The target was uS9, a protein of the small ribosomal subunit. Its sequence was: MAENQNYGTGRRKSSSARVFIKPGSGKIVINQRELDVYFGRETSRMIVRQPLELVELTDKLDLYVTVKGGGISGQAGAIRHGITRALIEYDETLRPALRAAGFVTRDARRVERKKIGLHKARRRPQYSKR

The site was a mostly helical surface formed by two stretches of the target, one around Leu54 and Glu56 and the other running from Asp91 to Ala101. The binder was an antibody Fv, with residues numbered sequentially along each chain. Nothing was measured in the laboratory: all structures and effects on binding were computed.

The starting design was: VH: QVQLQESGPGLVKPSETLSLTCTVSGFPVGKNSWHWVRQAPGKGLEWLGVIYSLGVTDYNTPFTSRLTISVDTSKNQFSLKLSSVTAADTAVYYCARIEKGYFTHWGQGTLVTVSS VL: EIVLTQSPDFQSVTPKEKVTITCRASQSVRNVLHWYQQKPDQSPKLLIKHASELGSGIPSRFSGSGSGTDFTLTINSLEAEDAATYYCQQHHGSPSTFGQGTKLEIK

Modelled complex:
Amino acid sequence: MAENQNYGTGRRKSSSARVFIKPGSGKIVINQRELDVYFGRETSRMIVRQPLELVELTDKLDLYVTVKGGGISGQAGAIRHGITRALIEYDETLRPALRAAGFVTRDARRVERKKIGLHKARRRPQYSKR
Amino acid sequence: QVQLQESGPGLVKPSETLSLTCTVSGFPVGKNSWHWVRQAPGKGLEWLGVIYSLGVTDYNTPFTSRLTISVDTSKNQFSLKLSSVTAADTAVYYCARIEKGYFTHWGQGTLVTVSS
Amino acid sequence: EIVLTQSPDFQSVTPKEKVTITCRASQSVRNVLHWYQQKPDQSPKLLIKHASELGSGIPSRFSGSGSGTDFTLTINSLEAEDAATYYCQQHHGSPSTFGQGTKLEIK
Repeated sequence: MAENQNYGTGRRKSSSARVFIKPGSGKIVINQRELDVYFGRETSRMIVRQPLELVELTDKLDLYVTVKGGGISGQAGAIRHGITRALIEYDETLRPALRAAGFVTRDARRVERKKIGLHKARRRPQYSKR
Repeated sequence: QVQLQESGPGLVKPSETLSLTCTVSGFPVGKNSWHWVRQAPGKGLEWLGVIYSLGVTDYNTPFTSRLTISVDTSKNQFSLKLSSVTAADTAVYYCARIEKGYFTHWGQGTLVTVSS
Repeated sequence: EIVLTQSPDFQSVTPKEKVTITCRASQSVRNVLHWYQQKPDQSPKLLIKHASELGSGIPSRFSGSGSGTDFTLTINSLEAEDAATYYCQQHHGSPSTFGQGTKLEIK
């Protein structure tokens, strides 16, 4: 991309993220900290990297992220959603792969189907690969 | 240089499973995206589906219940299985690679006939 | 599903004349629209990528134009070897789709 920085926002549960990307070497900075420092859990780091790995741009872009609200799993999901939207802004031909992987739509509003008779939706964490 | 080659039986009986393999040389099959496209005799091209890196698949709507695309990294191959075939599935089958929305590489194609 | 409709389905043409083939998308594909040539018993061959970019090794008599929903493939001075079937294709949206094809024959 020329001189402009591509931007995307993401949401998951009560978390929100702002993602800026530019050409680079694979640096991911979240709230002014490196990815490995910000997320201690490998599963959260993997969630963040997934869109970049899918489209094979992990070592081609630098990412600058601000994230707020929610817990670890919500934040990782919000960041993934924001990265996905920033990638599509960066290169629209990435959309089919990112959509097929389910990264384009936010999951923050997905509610478990109600059971007949009792009928409150239950929230489920989406932050682990286990 | 990247090359793709289809292989598999040329004749399949109705109701059975059509199974094809694409051998990829010059590039690791665990990366990029790998597609199947077919062409019935005298007809146009029809996209069947894709497998992306990370094992993500996407299938054309008419085939979602019958189609499986998979990768074997140890043999550097990806494959197609199409179950419950009929005469309408008779076609030349191509394996192919898309990059940035367009097909960069095609296999030579293999004819599969569905007949008793 | 994004439907691609080509026109004409068939055309018999004189060598050295200009040929125009159109492709209309049922919804916008921006510039993510590509053209292929297919000769009998051969795999398709990329001619034009992203609406207007010439493919590698493709003669300059081929050109493409358009964006959004209306696209055109042009052959400025037809040669006998250009007798083939031509397809437009998109993977801007899933599923990837092809036009129905345009067969060119030489008079």

The first mutant carried light H92Y in CDR-L3, where the histidine had packed against target Glu92 and hydrogen-bonded to it. The prediction was for better binding, and this mutant became the baseline, the design on which further mutations were made and judged. The tyrosine kept the packing without the hydrogen bond, and heavy Lys100 gained a contact with target Thr93. A broader ring may have covered the glutamate's carbon chain better.

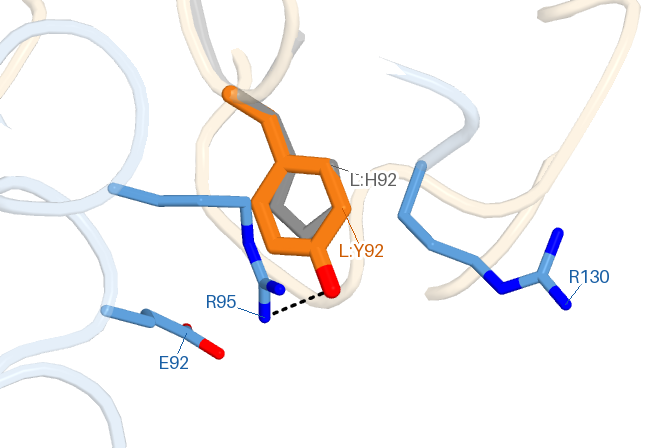
Light H92Y is shown near target Glu92 and Arg95, with the old side chain (gray) overlaid on the new pose, the new side chain in orange and target residues in blue. Each close-up shows one of several predicted models, with close polar atoms joined by dashes; a bond that most other predictions lack is treated as absent in the text.

Light R30Q replaced a CDR-L1 arginine that lay against target Glu92 and formed a salt bridge with it. According to the structural model, binding was essentially unaffected, and the baseline was retained. The glutamine only grazed Glu92, suggesting that the salt bridge contributed little net energy, as is common for ion pairs exposed to water.

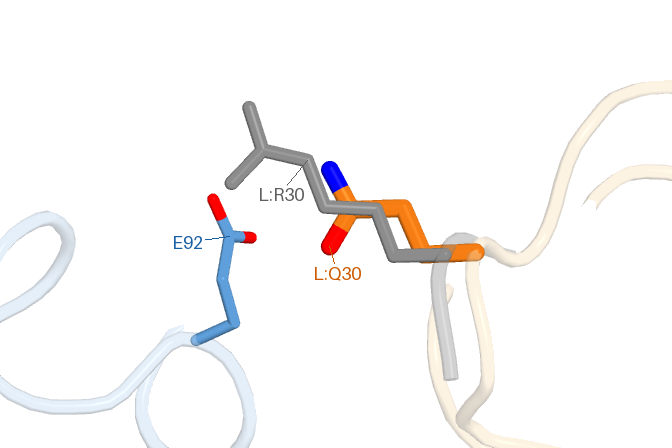
Light R30Q is shown beside target Glu92.

Heavy Y52F removed the hydroxyl from a CDR-H2 tyrosine that rested on target Ala97 and Ala100. Taken alone, this mutation was predicted to bind far less tightly than the baseline. The phenylalanine still met both alanines and also reached target Pro96, so lost packing did not explain the result. The hydroxyl appeared to matter, although it had no evident partner on the target in the baseline.

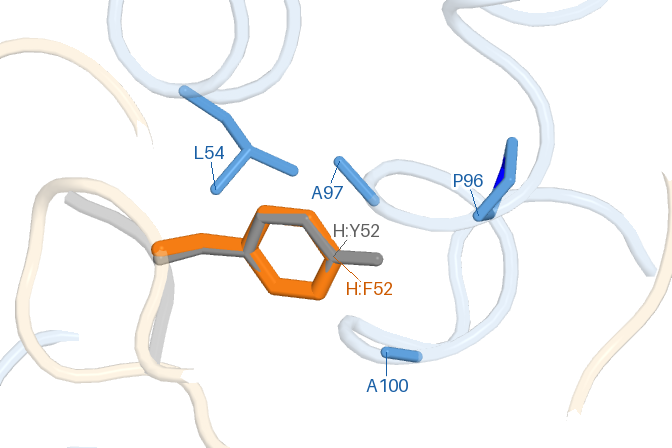
Heavy Y52F is shown with target Leu54, Pro96, Ala97 and Ala100.

Light Y92P put proline in place of the tyrosine covering target Glu92. Predicted binding was much worse. The proline made only marginal contact with target Glu92, Arg95 and Pro96, while light Arg30 lost its packing against Glu92 and heavy Lys100 lost target Thr93. A new hydrogen bond from heavy Tyr52 to the backbone of target Ala97 did not compensate. Proline probably both removed useful surface and constrained the loop unfavorably.

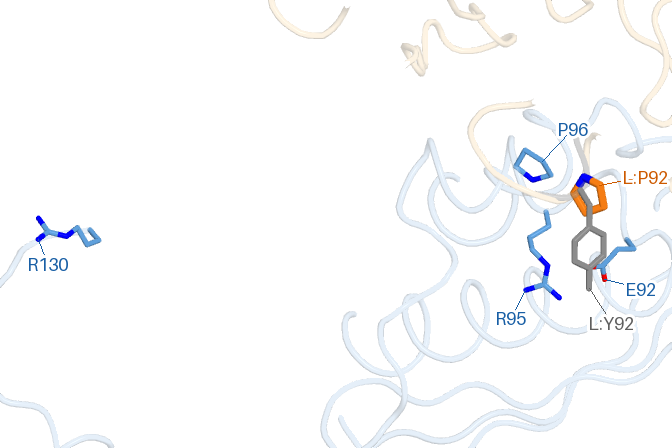
Light Y92P is shown with target Glu92, Arg95 and Pro96.

Heavy Y52I exchanged the ring over target Ala97 and Ala100 for a branched aliphatic side chain. In the model, this greatly decreased binding, and the Fv could not be placed reliably on the target. Hydrophobicity alone was apparently insufficient here.

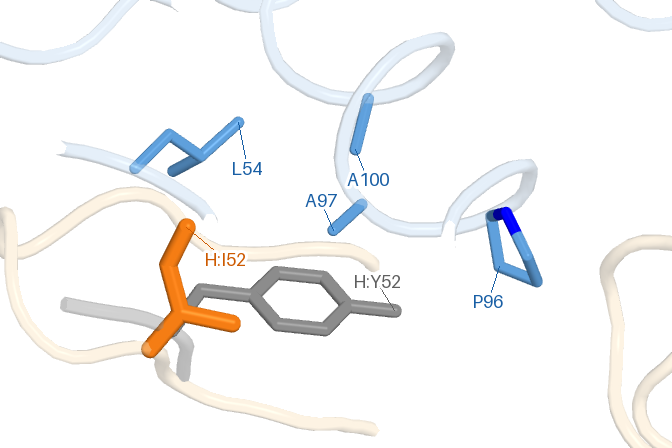
Heavy Y52I is overlaid on the baseline pose near target Leu54, Pro96, Ala97 and Ala100.

Light Y92F took the hydroxyl off the tyrosine lying against target Glu92. On its own, the mutation was expected to leave binding about as tight as before, and tyrosine was kept. Phenylalanine preserved the contact with Glu92, which implied that the ring was the useful part of this residue.

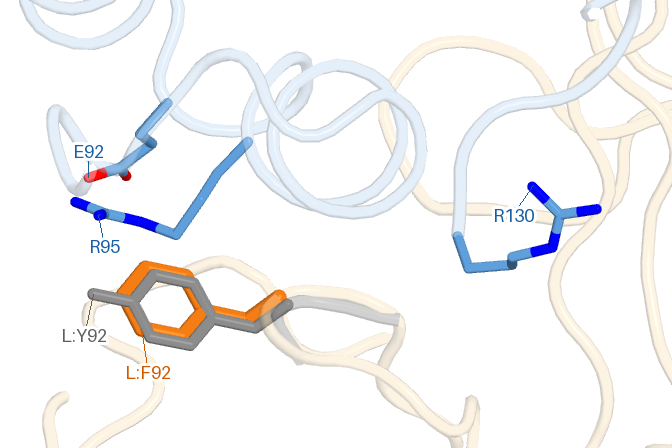
Light Y92F is shown with target Glu92 and Arg95.

Heavy Y52N substituted a small amide for the tyrosine that contacted target Ala97 and Ala100. The computed result was far poorer binding, with no dependable bound arrangement. Together with the phenylalanine and isoleucine mutants, this suggested that the position needed both the ring and its polar tip.

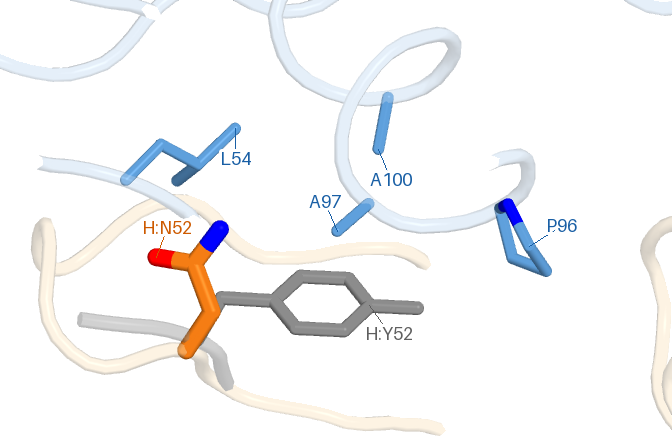
Heavy Y52N is overlaid on the baseline pose near target Leu54, Pro96, Ala97 and Ala100.

Heavy V56D introduced a carboxylate into CDR-H2, where valine had nestled against target Leu54, Ala100 and Ala101. The model indicated a large decrease in binding and gave no trustworthy complex. The likely cause was the cost of stripping water from a charge placed against nonpolar side chains.

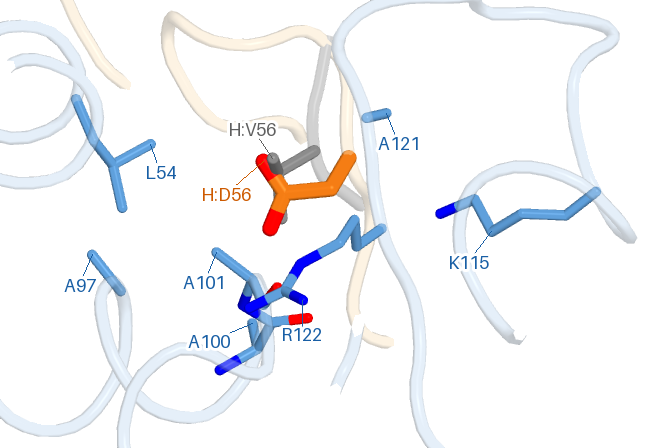
Heavy V56D is overlaid on the baseline pose near target Leu54, Ala97, Ala100 and Ala101.

Light H91W enlarged a CDR-L3 residue that sat against target Pro96. By itself, the mutation gave weaker predicted binding than the baseline. Tryptophan kept the Pro96 contact, and heavy Tyr52 gained a hydrogen bond to the backbone of target Ala97. However, light Tyr92 lost its packing with target Glu92, as did heavy Lys100 with target Thr93, so the larger ring may have shifted the surrounding interface.

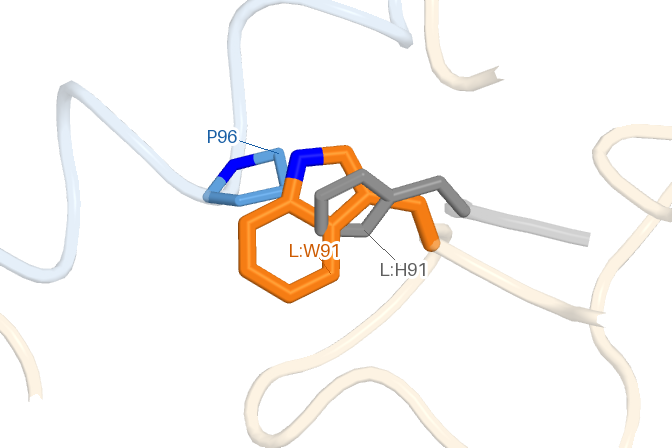
Light H91W is shown beside target Pro96.

Heavy S53P replaced a CDR-H2 serine that, in the baseline, hydrogen-bonded to target Glu56. This mutant was predicted to bind better and became the new baseline. The proline packed against target Leu54, which heavy Tyr52 now also reached. Contacts with Glu56 were rearranged: heavy Ser33 took over the backbone hydrogen bond from heavy Asn32, which now packed against the glutamate in place of heavy Lys31. Heavy Lys100 lost its contact with target Thr93. Fuller nonpolar coverage of the target leucine, perhaps aided by a stiffer loop, plausibly outweighed the losses.

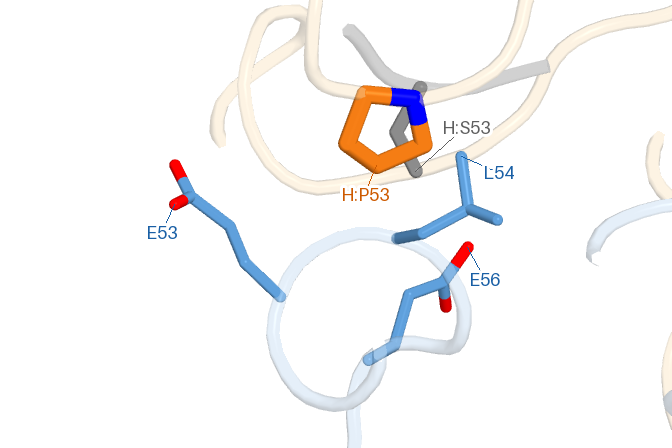
Heavy S53P is shown with target Glu53, Leu54 and Glu56.

Heavy N32G removed the CDR-H1 side chain that now leaned on target Glu56. According to the model, binding increased, and the mutation was carried into the baseline. The glycine scarcely reached Glu56 and no contacts were gained elsewhere, so the contacts did not account for the improvement. Glycine may have relieved crowding or backbone strain.

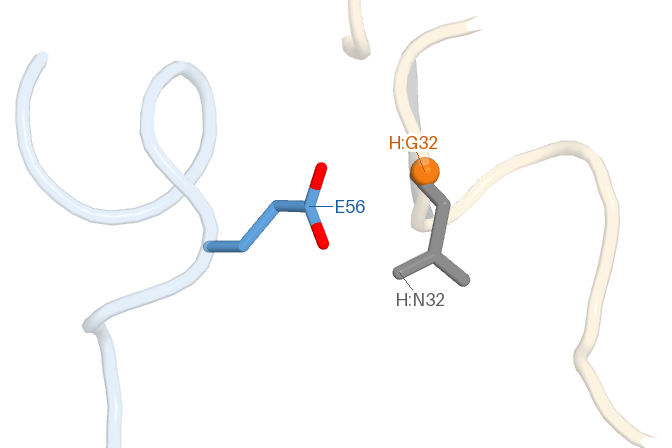
Heavy N32G is shown beside target Glu56.

Heavy S33Y placed a large ring at the next position, where serine had hydrogen-bonded to target Glu56 through both backbone and side chain. As a single change, it was expected to make binding far weaker than the baseline's. No reliable docking emerged. Tyrosine was probably too large to reproduce the serine's close approach to the carboxylate.

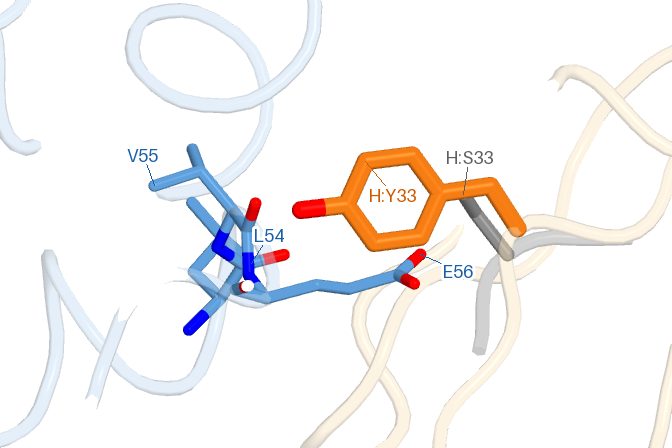
Heavy S33Y is overlaid on the baseline pose near target Leu54, Val55 and Glu56.

Heavy R97Y replaced a CDR-H3 arginine that formed a salt bridge with target Glu56. Modelled binding was worse. The tyrosine hardly met Glu56, and the backbone hydrogen bond from heavy Ser33 to that residue also disappeared. The arginine seemed both to balance the glutamate's charge and to hold it in position for CDR-H1.

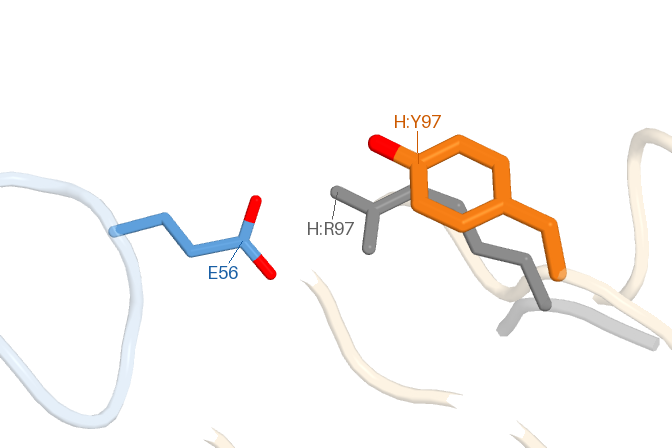
Heavy R97Y is shown beside target Glu56, with the baseline overlaid on the mutant's pose.

Heavy G101R added a long, charged side chain to CDR-H3, where glycine had only brushed target Thr93. The model showed a steep decrease in binding and left the bound orientation uncertain. Although acidic target residues lay nearby, the position may have lacked room for arginine or required a backbone shape that favors glycine.

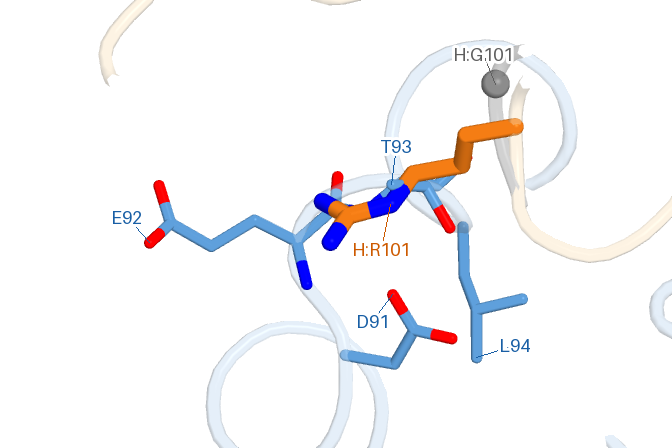
Heavy G101R is overlaid on the baseline pose near target Asp91, Glu92, Thr93 and Leu94.

Heavy K100R exchanged one basic residue for another at the CDR-H3 salt bridge with target Asp91. Taken alone, it was predicted to bind about as tightly as the baseline, and lysine was retained. Arginine formed the same bridge, suggesting that either cation could serve.

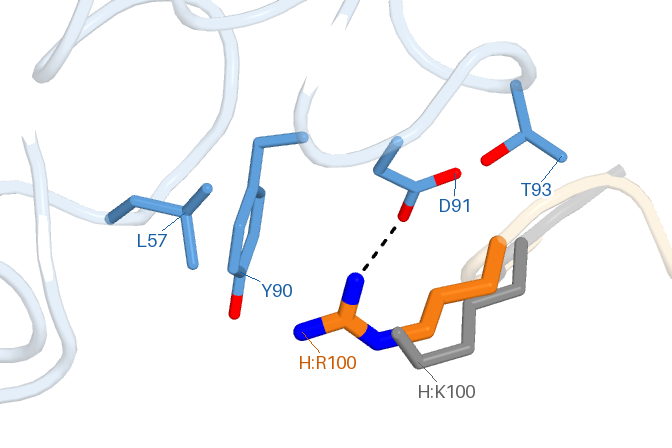
Heavy K100R is shown with target Leu57, Tyr90, Asp91 and Thr93.

The best design combined light H92Y with heavy S53P and N32G. It was predicted to bind far better than the starting design, and its interface was modelled with confidence. Its sequence was: VH: QVQLQESGPGLVKPSETLSLTCTVSGFPVGKGSWHWVRQAPGKGLEWLGVIYPLGVTDYNTPFTSRLTISVDTSKNQFSLKLSSVTAADTAVYYCARIEKGYFTHWGQGTLVTVSS VL: EIVLTQSPDFQSVTPKEKVTITCRASQSVRNVLHWYQQKPDQSPKLLIKHASELGSGIPSRFSGSGSGTDFTLTINSLEAEDAATYYCQQHYGSPSTFGQGTKLEIK

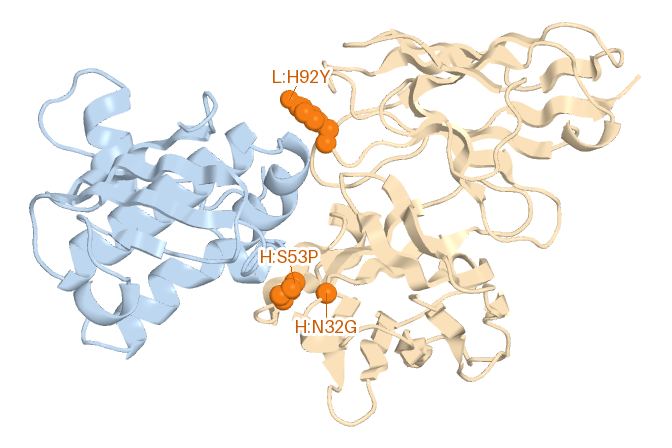
The whole final complex is shown with the target in pale blue, the binder in pale orange and the side chains that differ from the start as orange spheres.

Overall, the predictions favored a binder that covered the nonpolar patch of target Leu54, Ala97, Ala100 and Ala101 with CDR-H2, using tyrosine at heavy 52, proline at heavy 53 and a nonpolar valine at heavy 56. Around target Glu56, they favored glycine at heavy 32, a small hydrogen-bonding serine at heavy 33 and arginine at heavy 97. Either lysine or arginine at heavy 100 suited target Asp91. At target Glu92, a tyrosine or phenylalanine ring at light 92 appeared to matter more than the salt bridge from light 30, and histidine at light 91 was preferred to tryptophan beside target Pro96. The changes most strongly disfavored were loss of the hydroxyl or ring at heavy 52, a negative charge at heavy 56, bulky replacements at heavy 33 or 101, and proline at light 92.